Engineer: The target is a pentatricopeptide repeat-containing protein from Mesangiospermae: MKHRGLWRSGAIYAVLVDIYGQYGRFQNAEECVLALKSEGVQLSANMFCALANGYAQQGLCEQTVKVLQLMETEGIEPNLIMLNLLINAFGIAGRHLEALSIFHYIKEIGISPDVVTYSTLMKAFIRAKKYDQVLGIYEEMQSAGCTPDRKARELLQTALGVLEKRQGRGSKS

The starting minibinder is: SMSYEEIYREAEDIYREIQELIRRYNRLKMRVILINLHNDDDDDDDDLDEDDREAKREKEEILERLERLIPRLFRLQDMLQ

Structure prediction before any mutation:
């Protein structure tokens, strides 16, 4: 009878998923997920978050979406961290409307956005040069009971600074 | 050439190191993901407190070490079959 692999434990495969995610090797990461399943290891949302983090930091939003799809195929509901990583991935890719769609999805499925959700969404709109909507996101954060941190305040000041220049330069057309 | 016993002992030593690295990594990974997610357009580490900078560095060092050790372990295990 063949061993399961004397040292091919689920813990090792889980970290390999993260390593392959760091290098954008989605196919290899999927193979590791399949190996975990064949060994009967419970897959966790944190494993998928670590995989997605490697893609999201590179702005590989399609690969980040594939991680979400794989997570759902495995019957694991996305958590707030995973959805924030998706917002970040779309924001880095310059796709702020898709980032906003993820934000609405978070609320739709009953997850409460946190300060990271709002700040990540603000960054997406700043990268897309949609400065006029950043204040609204910031105010929604405060209304939701999320206390802005230093980063969120800096993002607001960036957007307000651009808007002030536009208003102060308003000459007659 | 390496004997079966030598291969087995090296694999066992490597596996023990990998287990310790994984325990350290698991304590760090979600924290570092959150640090990076919140601060990704501010690559200046000067804005992070020293504990957060150390956590990021330690996570990277652990992953680099694991990248070398895990394939070595698997090769040794294959040699035992």
């Amino acid at each position: 009878m063949k061993h399961r692999g004397l040292w091919r434990s689920g813990a090792i495969y889980a970290v390999l998923v993260d390593i392959y995610g760091q290098y954008g090797r989605f196919q290899n990461a999927e193979e590791c997920v399949l190996a975990l399943k064949s060994e009967g290891v419970q897959l966790s949302a944190n494993m998928f978050c670590a995989l997605a983090n490697g893609y999201a930091q590179q702005g590989l939003c399609e690969q980040t979406v594939k991680v979400l799809q794989l997570m759902e195929t495995e019957g694991i509901e996305p958590n707030l961290i995973m959805l924030n990583l998706l917002i970040n991935a779309f924001g880095i890719a310059g796709r702020h409307l898709e980032a906003l769609s993820i934000f609405h999805y978070i609320k739709e499925i009953g997850i409460s956005p946190d300060v990271v959700t709002y700040s990540t969404l603000m960054k997406a709109f700043i990268r897309a040069k949609k400065y006029d909507q950043v204040l609204g996101i910031y105010e929604e954060m405060q209304s939701a009971g999320c206390t802005p941190d230093r980063k969120a305040r800096e993002l607001l000041q960036t957007a307000l600074g651009v808007l002030e220049k536009r208003q102060g330069r308003g000459s007659k057309s | 050439s390496m004997s079966y016993e030598e291969i087995y002992r090296e694999a066992e030593d490597i596996y023990r190191e990998i287990q310790e690295l994984i325990r350290r990594y698991n304590r760090l990974k979600m924290r570092v993901i959150l640090i990076n997610l919140h601060n990704d357009d501010d690559d200046d580490d000067d804005d992070l407190d020293e504990d957060d900078r150390e956590a990021k560095r330690e996570k990277e060092e652990i992953l680099e070490r694991l990248e070398r050790l895990i394939p070595r372990l698997f090769r040794l295990q294959d040699m035992l079959q």

Analyst: Every structure and outcome here is predicted; none comes from measurement.

Engineer: How would I33A+Q77S change the binder's engagement with the target?

Analyst: It weakens predicted engagement. Binder I33 rests against target A50 and N53, which alanine no longer reaches. Serine loses Q77's hold on target W7 and R8, including a hydrogen bond to W7's backbone. Either shortening could contribute, and the starting design remains the reference.

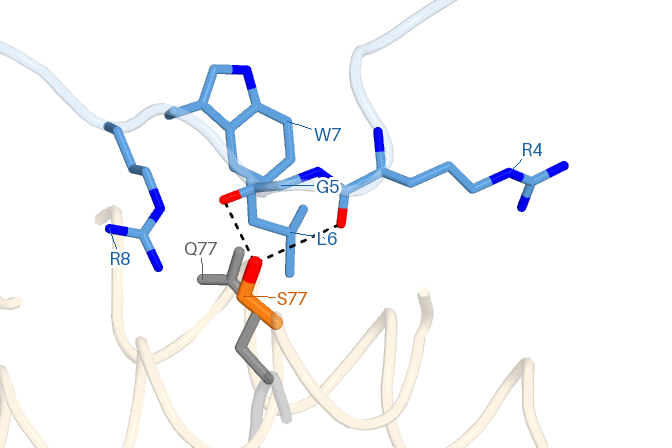
Q77S near target R4, W7 and R8, with the old side chain gray, the new one orange and target residues blue. In every panel, a dashed line is a polar contact in that particular model; the description keeps to bonds found in a majority of the models.

Engineer: Is L37W+D40M favorable or unfavorable for binding?

Analyst: Unfavorable, as modelled. L37 nestles among target N84, L85, N88 and V116, with a backbone hydrogen bond to K123. Tryptophan, perhaps too bulky, gives up N84, N88 and that bond while reaching I81. Uncharged methionine forfeits D40's salt bridges to target K123 and R127.

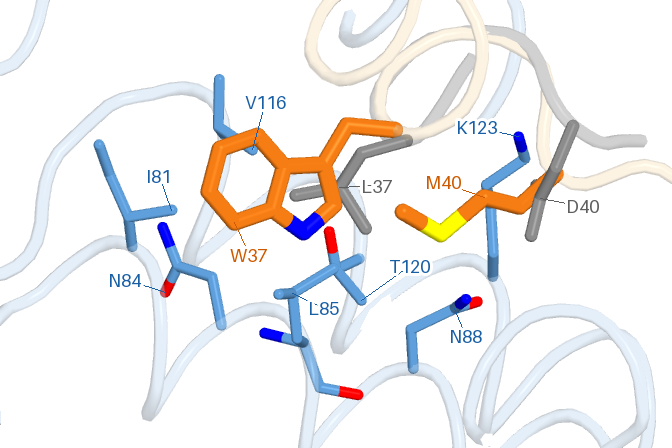
L37W+D40M beside target L85, N88, V116 and K123.

Engineer: What's the binding verdict on I18K+F74Y?

Analyst: Much weaker predicted binding, with no reliable placement on the target. In the reference, binder I18 and F74 both touch target I12. A charge or hydroxyl may be costly on that nonpolar surface, but this is only inference.

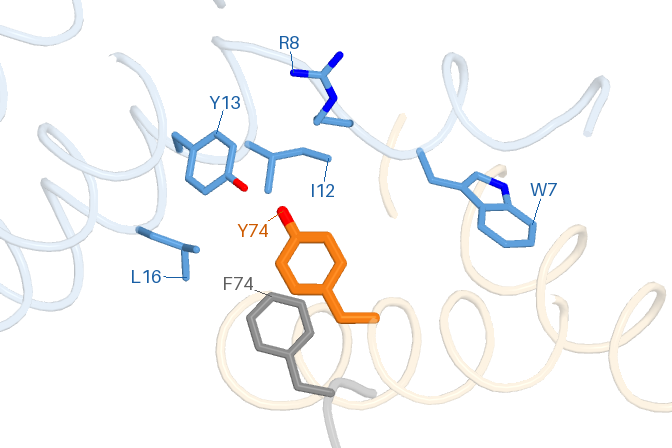
F74Y near target R8, I12 and L16.

Engineer: How would Y8F+I33V+D41S+D78R affect engagement?

Analyst: Predicted engagement is about the same, so the reference stands. F8 retains target L6 and W7, while V33 keeps N53 and trades A50 for L85. S41 leaves target K123, and R78 loses the salt bridge to target R8. Those links may be dispensable, or offset by gains elsewhere.

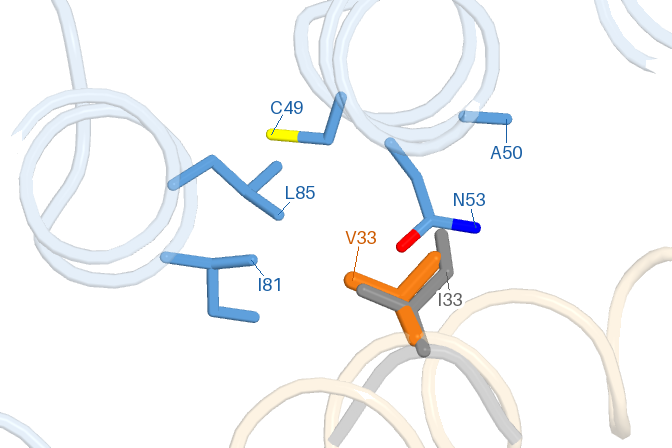
I33V among target A50, N53 and L85.

Engineer: Does Y8T+I70D help or hurt?

Analyst: It hurts badly in the prediction, which finds no dependable binding arrangement. Binder Y8 normally covers target L6 and W7, and I70 meets target I12 and L16. Shrinking the ring and burying a carboxylate are both plausible causes.

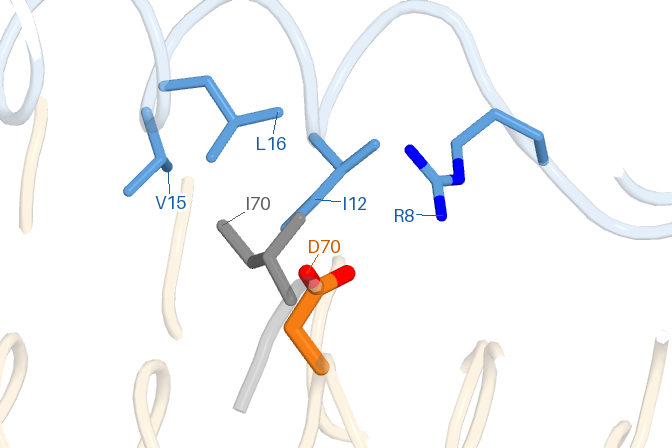
I70D beside target I12 and L16.

Engineer: What's the verdict on K29F+N39M+L63K+L73V?

Analyst: Favorable: stronger predicted binding, and this becomes the reference. K29's salt bridge to target D18 gives way to a ring spanning D18, N46, C49 and A50. K63 lies against target I19 and hydrogen-bonds to Q22, where leucine made only glancing contact. M39 still just brushes target K123, and V73 keeps target W7. The broader coverage at 29 is a plausible contributor, though it isn't isolated.

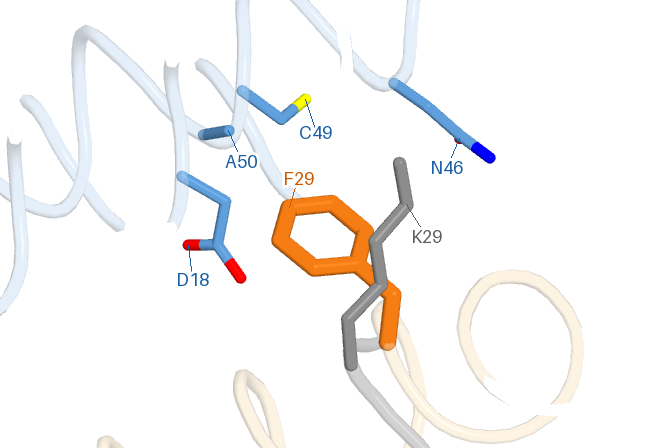
K29F among target D18, N46, C49 and A50.

Engineer: How would D47Q+Q77S change engagement?

Analyst: It leaves predicted engagement essentially unchanged and isn't retained. Either residue at 47 only grazes target R150. S77 stays against target W7 and hydrogen-bonds to L6's backbone, replacing glutamine's bonds to the R4 and W7 backbone, apparently an even trade.

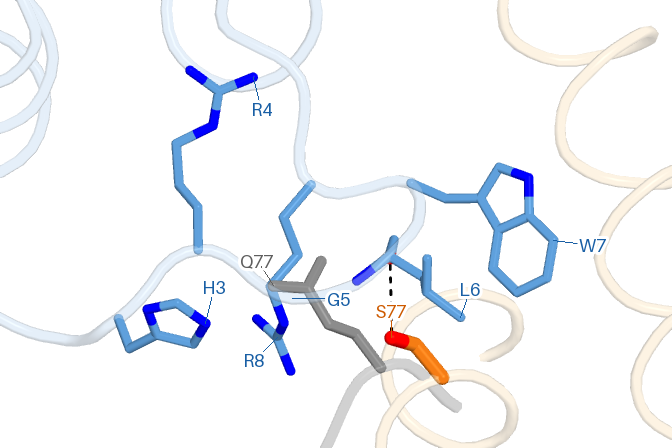
Q77S beside target R4, L6 and W7.

Engineer: Is L34T+Q77S favorable or unfavorable?

Analyst: Favorable in the prediction, and both swaps enter the reference. S77 again bonds to the backbone of target L6. T34 loosens leucine's contact with target I81, while binder I33 gains target L85 and binder L37 regains target N84. Since Q77S looked neutral alongside D47Q, the smaller residue at 34 may be letting its neighbors settle.

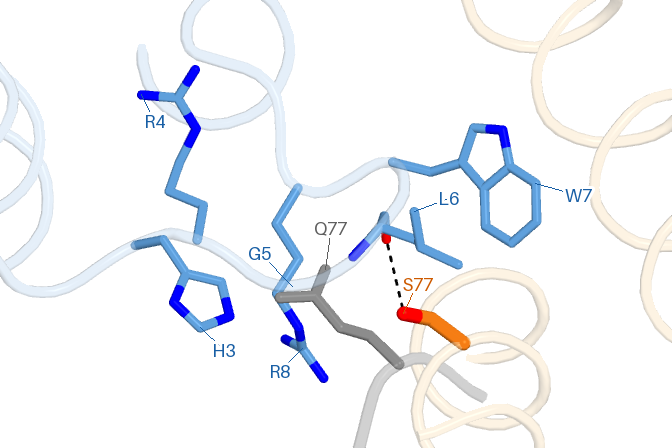
Q77S near target L6, W7 and R8.

Engineer: What's the binding verdict on E67A+F74W?

Analyst: Unfavorable: weaker predicted binding. Alanine abandons E67's contact with target I19 and hydrogen bond to Y23. W74 keeps target R8 and I12, adds Y13 and L16, and bonds to W7's backbone. Either that gain cannot cover the loss at 67, or the larger ring carries its own cost.

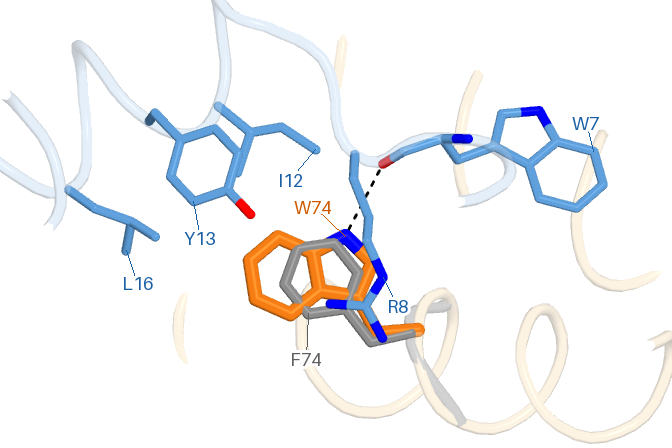
F74W among target W7, R8, I12, Y13 and L16.

Engineer: What would Y8F+I33M+L37R+E67T do to engagement?

Analyst: It sharply weakens predicted engagement. R37 loses leucine's contacts with target N84, L85, N88 and K123, suggesting that a long, charged chain fits poorly there. M33 drops target N53, and T67 scarcely reaches target I19 and Y23. F8 still meets target W7.

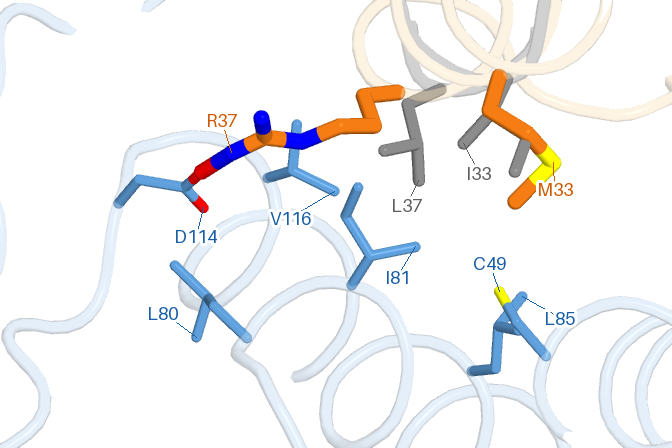
L37R and I33M near target C49, I81, L85 and V116, with the old binder overlaid on the new pose.

Engineer: Does A11G+D47Q help or hurt?

Analyst: Neither; it looks neutral in the prediction, so the reference stays. Removing the methyl at 11 loosens contact with target W7, but binder E12 now touches and hydrogen-bonds to W7, possibly compensating. Q47 adds a backbone hydrogen bond with target R150.

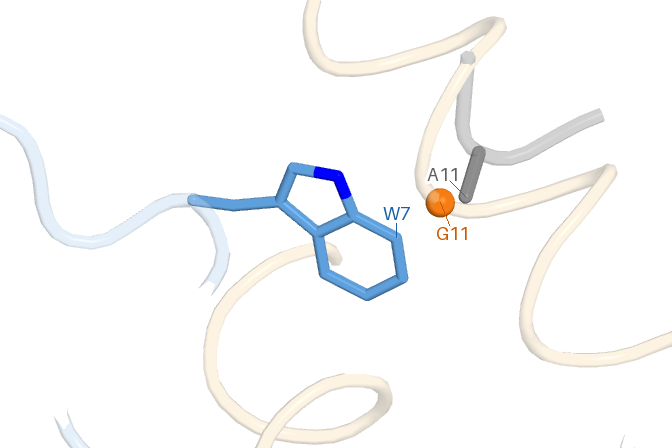
A11G beside target W7.

Engineer: What's the verdict on S3T+Y25H+E67A+F74W?

Analyst: Weaker predicted binding. Position 3 stays clear of the target. H25 preserves tyrosine's contacts with target V15 and D18 but lacks its hydrogen bond to Q22. A67 again lets go of target I19 and Y23 while W74 spreads further. That pair was already unfavorable, so the added swaps can't be judged.

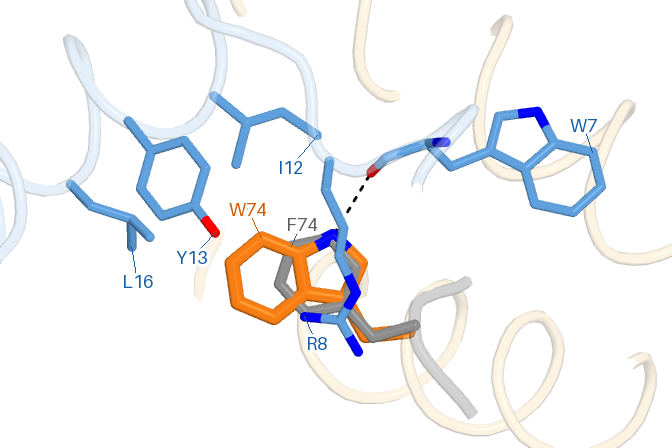
F74W next to target R8, I12, Y13 and L16.

Engineer: How would E12R+F29K+M39N+K63L change engagement?

Analyst: It greatly weakens predicted engagement. K29 recovers its salt bridge to target D18 but surrenders N46, C49 and A50. N39 loses the backbone hydrogen bond that M39 now makes with target K123, L63 still touches target I19, and R12 drifts off target W7. This largely undoes the earlier gain, consistent with a preference for phenylalanine at 29, though the other swaps may matter too.

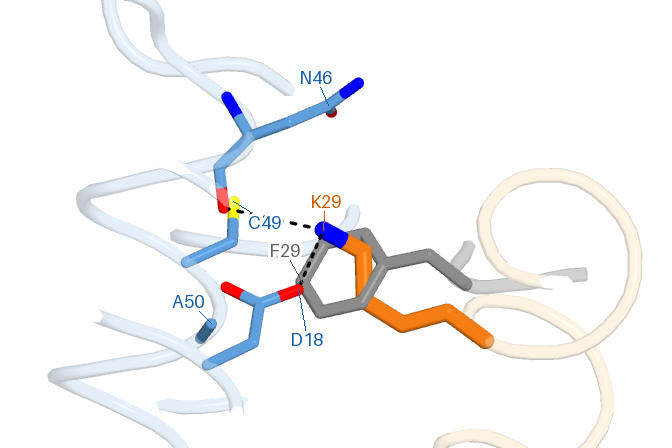
F29K beside target D18, N46, C49 and A50.

Engineer: Is A11L+E12R+N26H+E67K favorable or unfavorable?

Analyst: Strongly unfavorable, as computed. H26 gains hydrogen bonds to target N46 and the backbone of target A11. However, binder positions 8, 11, 12 and 15 all part from target W7, perhaps because leucine crowds a space suited to alanine. K67 keeps the hydrogen bond to target Y23 but loses the snug fit against it and I19.

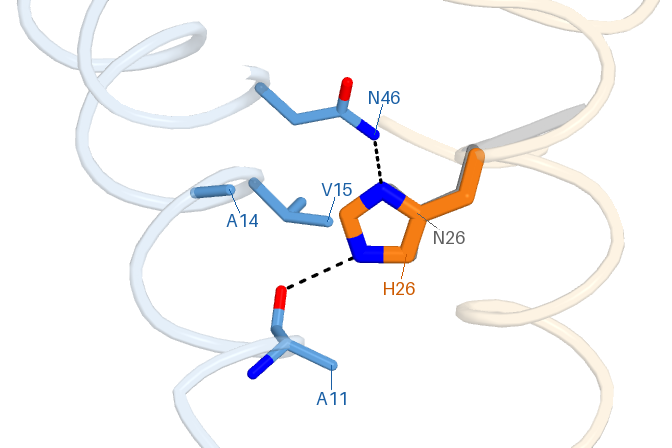
N26H near target A11, V15 and N46.

Engineer: What's the binding verdict on K59H+E67P+F74Y+L80F?

Analyst: Far weaker predicted binding. H59 reduces a salt bridge with target D18 to a hydrogen bond. P67 loses target Y23 and may distort the binder's second helix. Y74 moves from target R8 and I12 to W7, while F80 and binder Y8, A11 and Y15 lose W7, suggesting that this end of the interface rearranges.

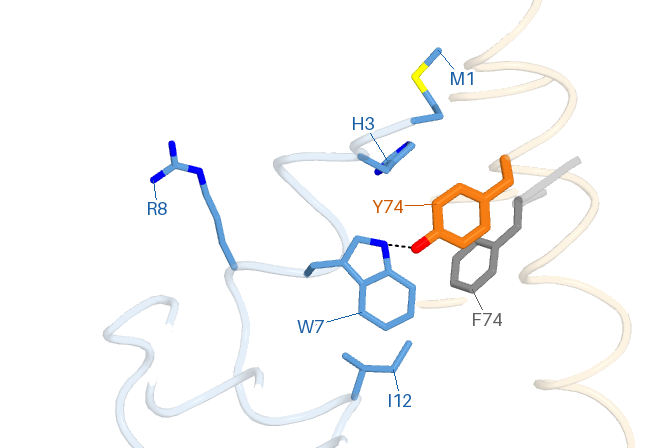
F74Y near target W7, R8 and I12.

Engineer: How would F29Y+L66A+E67F+F74M affect engagement?

Analyst: Predicted engagement falls steeply, and no trustworthy complex emerges. L66 only skims target V15, but the other swaps alter the ring beside target C49 and A50, the hydrogen bond to target Y23, and the ring over target I12. Without a clear structure, the cause is unresolved.

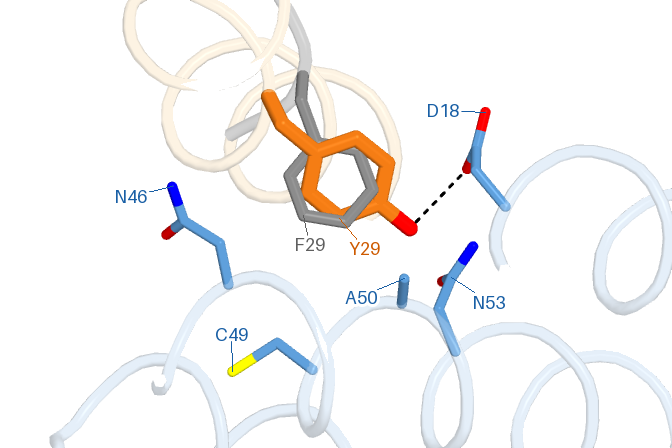
F29Y near target D18, N46, C49 and A50.

Engineer: Does F29Y+D41S help or hurt?

Analyst: It hurts predicted binding. Y29 hydrogen-bonds to the backbone of target C49 and A50 but loses phenylalanine's contact with D18 and N46, so the hydroxyl may displace the ring. S41 drops the salt bridge D41 now makes with target R127. Either could be responsible.

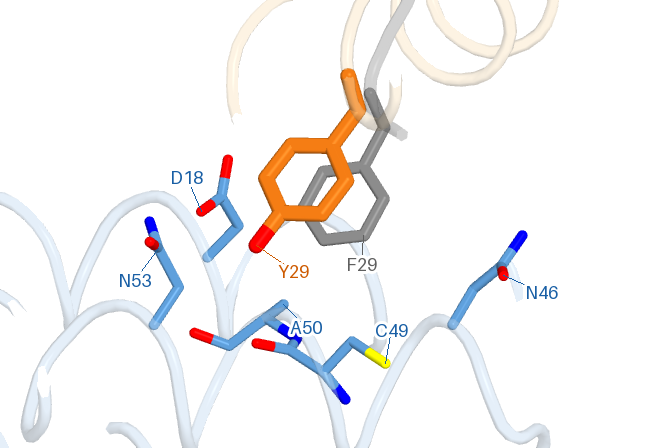
F29Y beside target N46, C49 and A50.

Engineer: Which design comes out best?

Analyst: The one carrying K29F+L34T+N39M+L63K+L73V+Q77S, predicted to bind far better than the start, with a confidently modelled interface: SMSYEEIYREAEDIYREIQELIRRYNRLFMRVITINLHMDDDDDDDDLDEDDREAKREKEEIKERLERLIPRVFRLSDMLQ

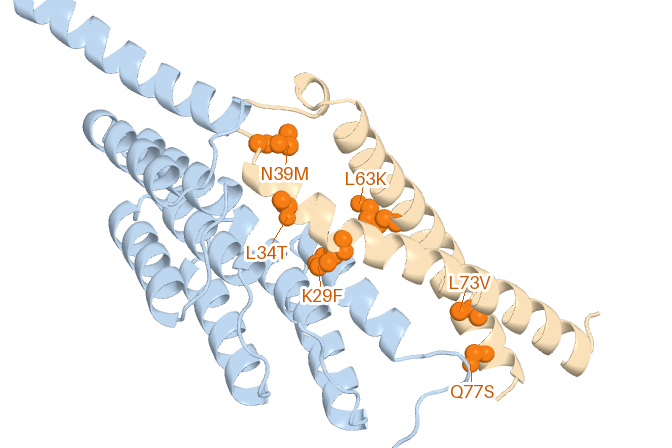
The final complex, with the target pale blue, the binder pale orange and the changed side chains as orange spheres.

Engineer: What does this target want from a binder?

Analyst: The predictions favor nonpolar coverage of target W7, I12, V15 and L16. Binder Y8, A11, Y15, V73 and L80 surround W7, while I18, I22, I70 and F74 gather around I12. Further along, they favor phenylalanine at 29 against target N46, C49 and A50, medium-sized hydrophobic chains at 30 and 33, and leucine at 37 beside target L85 and V116. Small polar residues suit 34 and 77 in combination.

Among polar contacts, they favor E67 reaching target Y23, Y25 and K59 meeting target D18, and an acidic binder loop facing target R127 and K151.

They argue against charge at 18, 37 or 70, extra bulk at 11 or 37, and replacing F29, E67 or F74. Those warnings all come from combined swaps, so each individual preference remains an inference.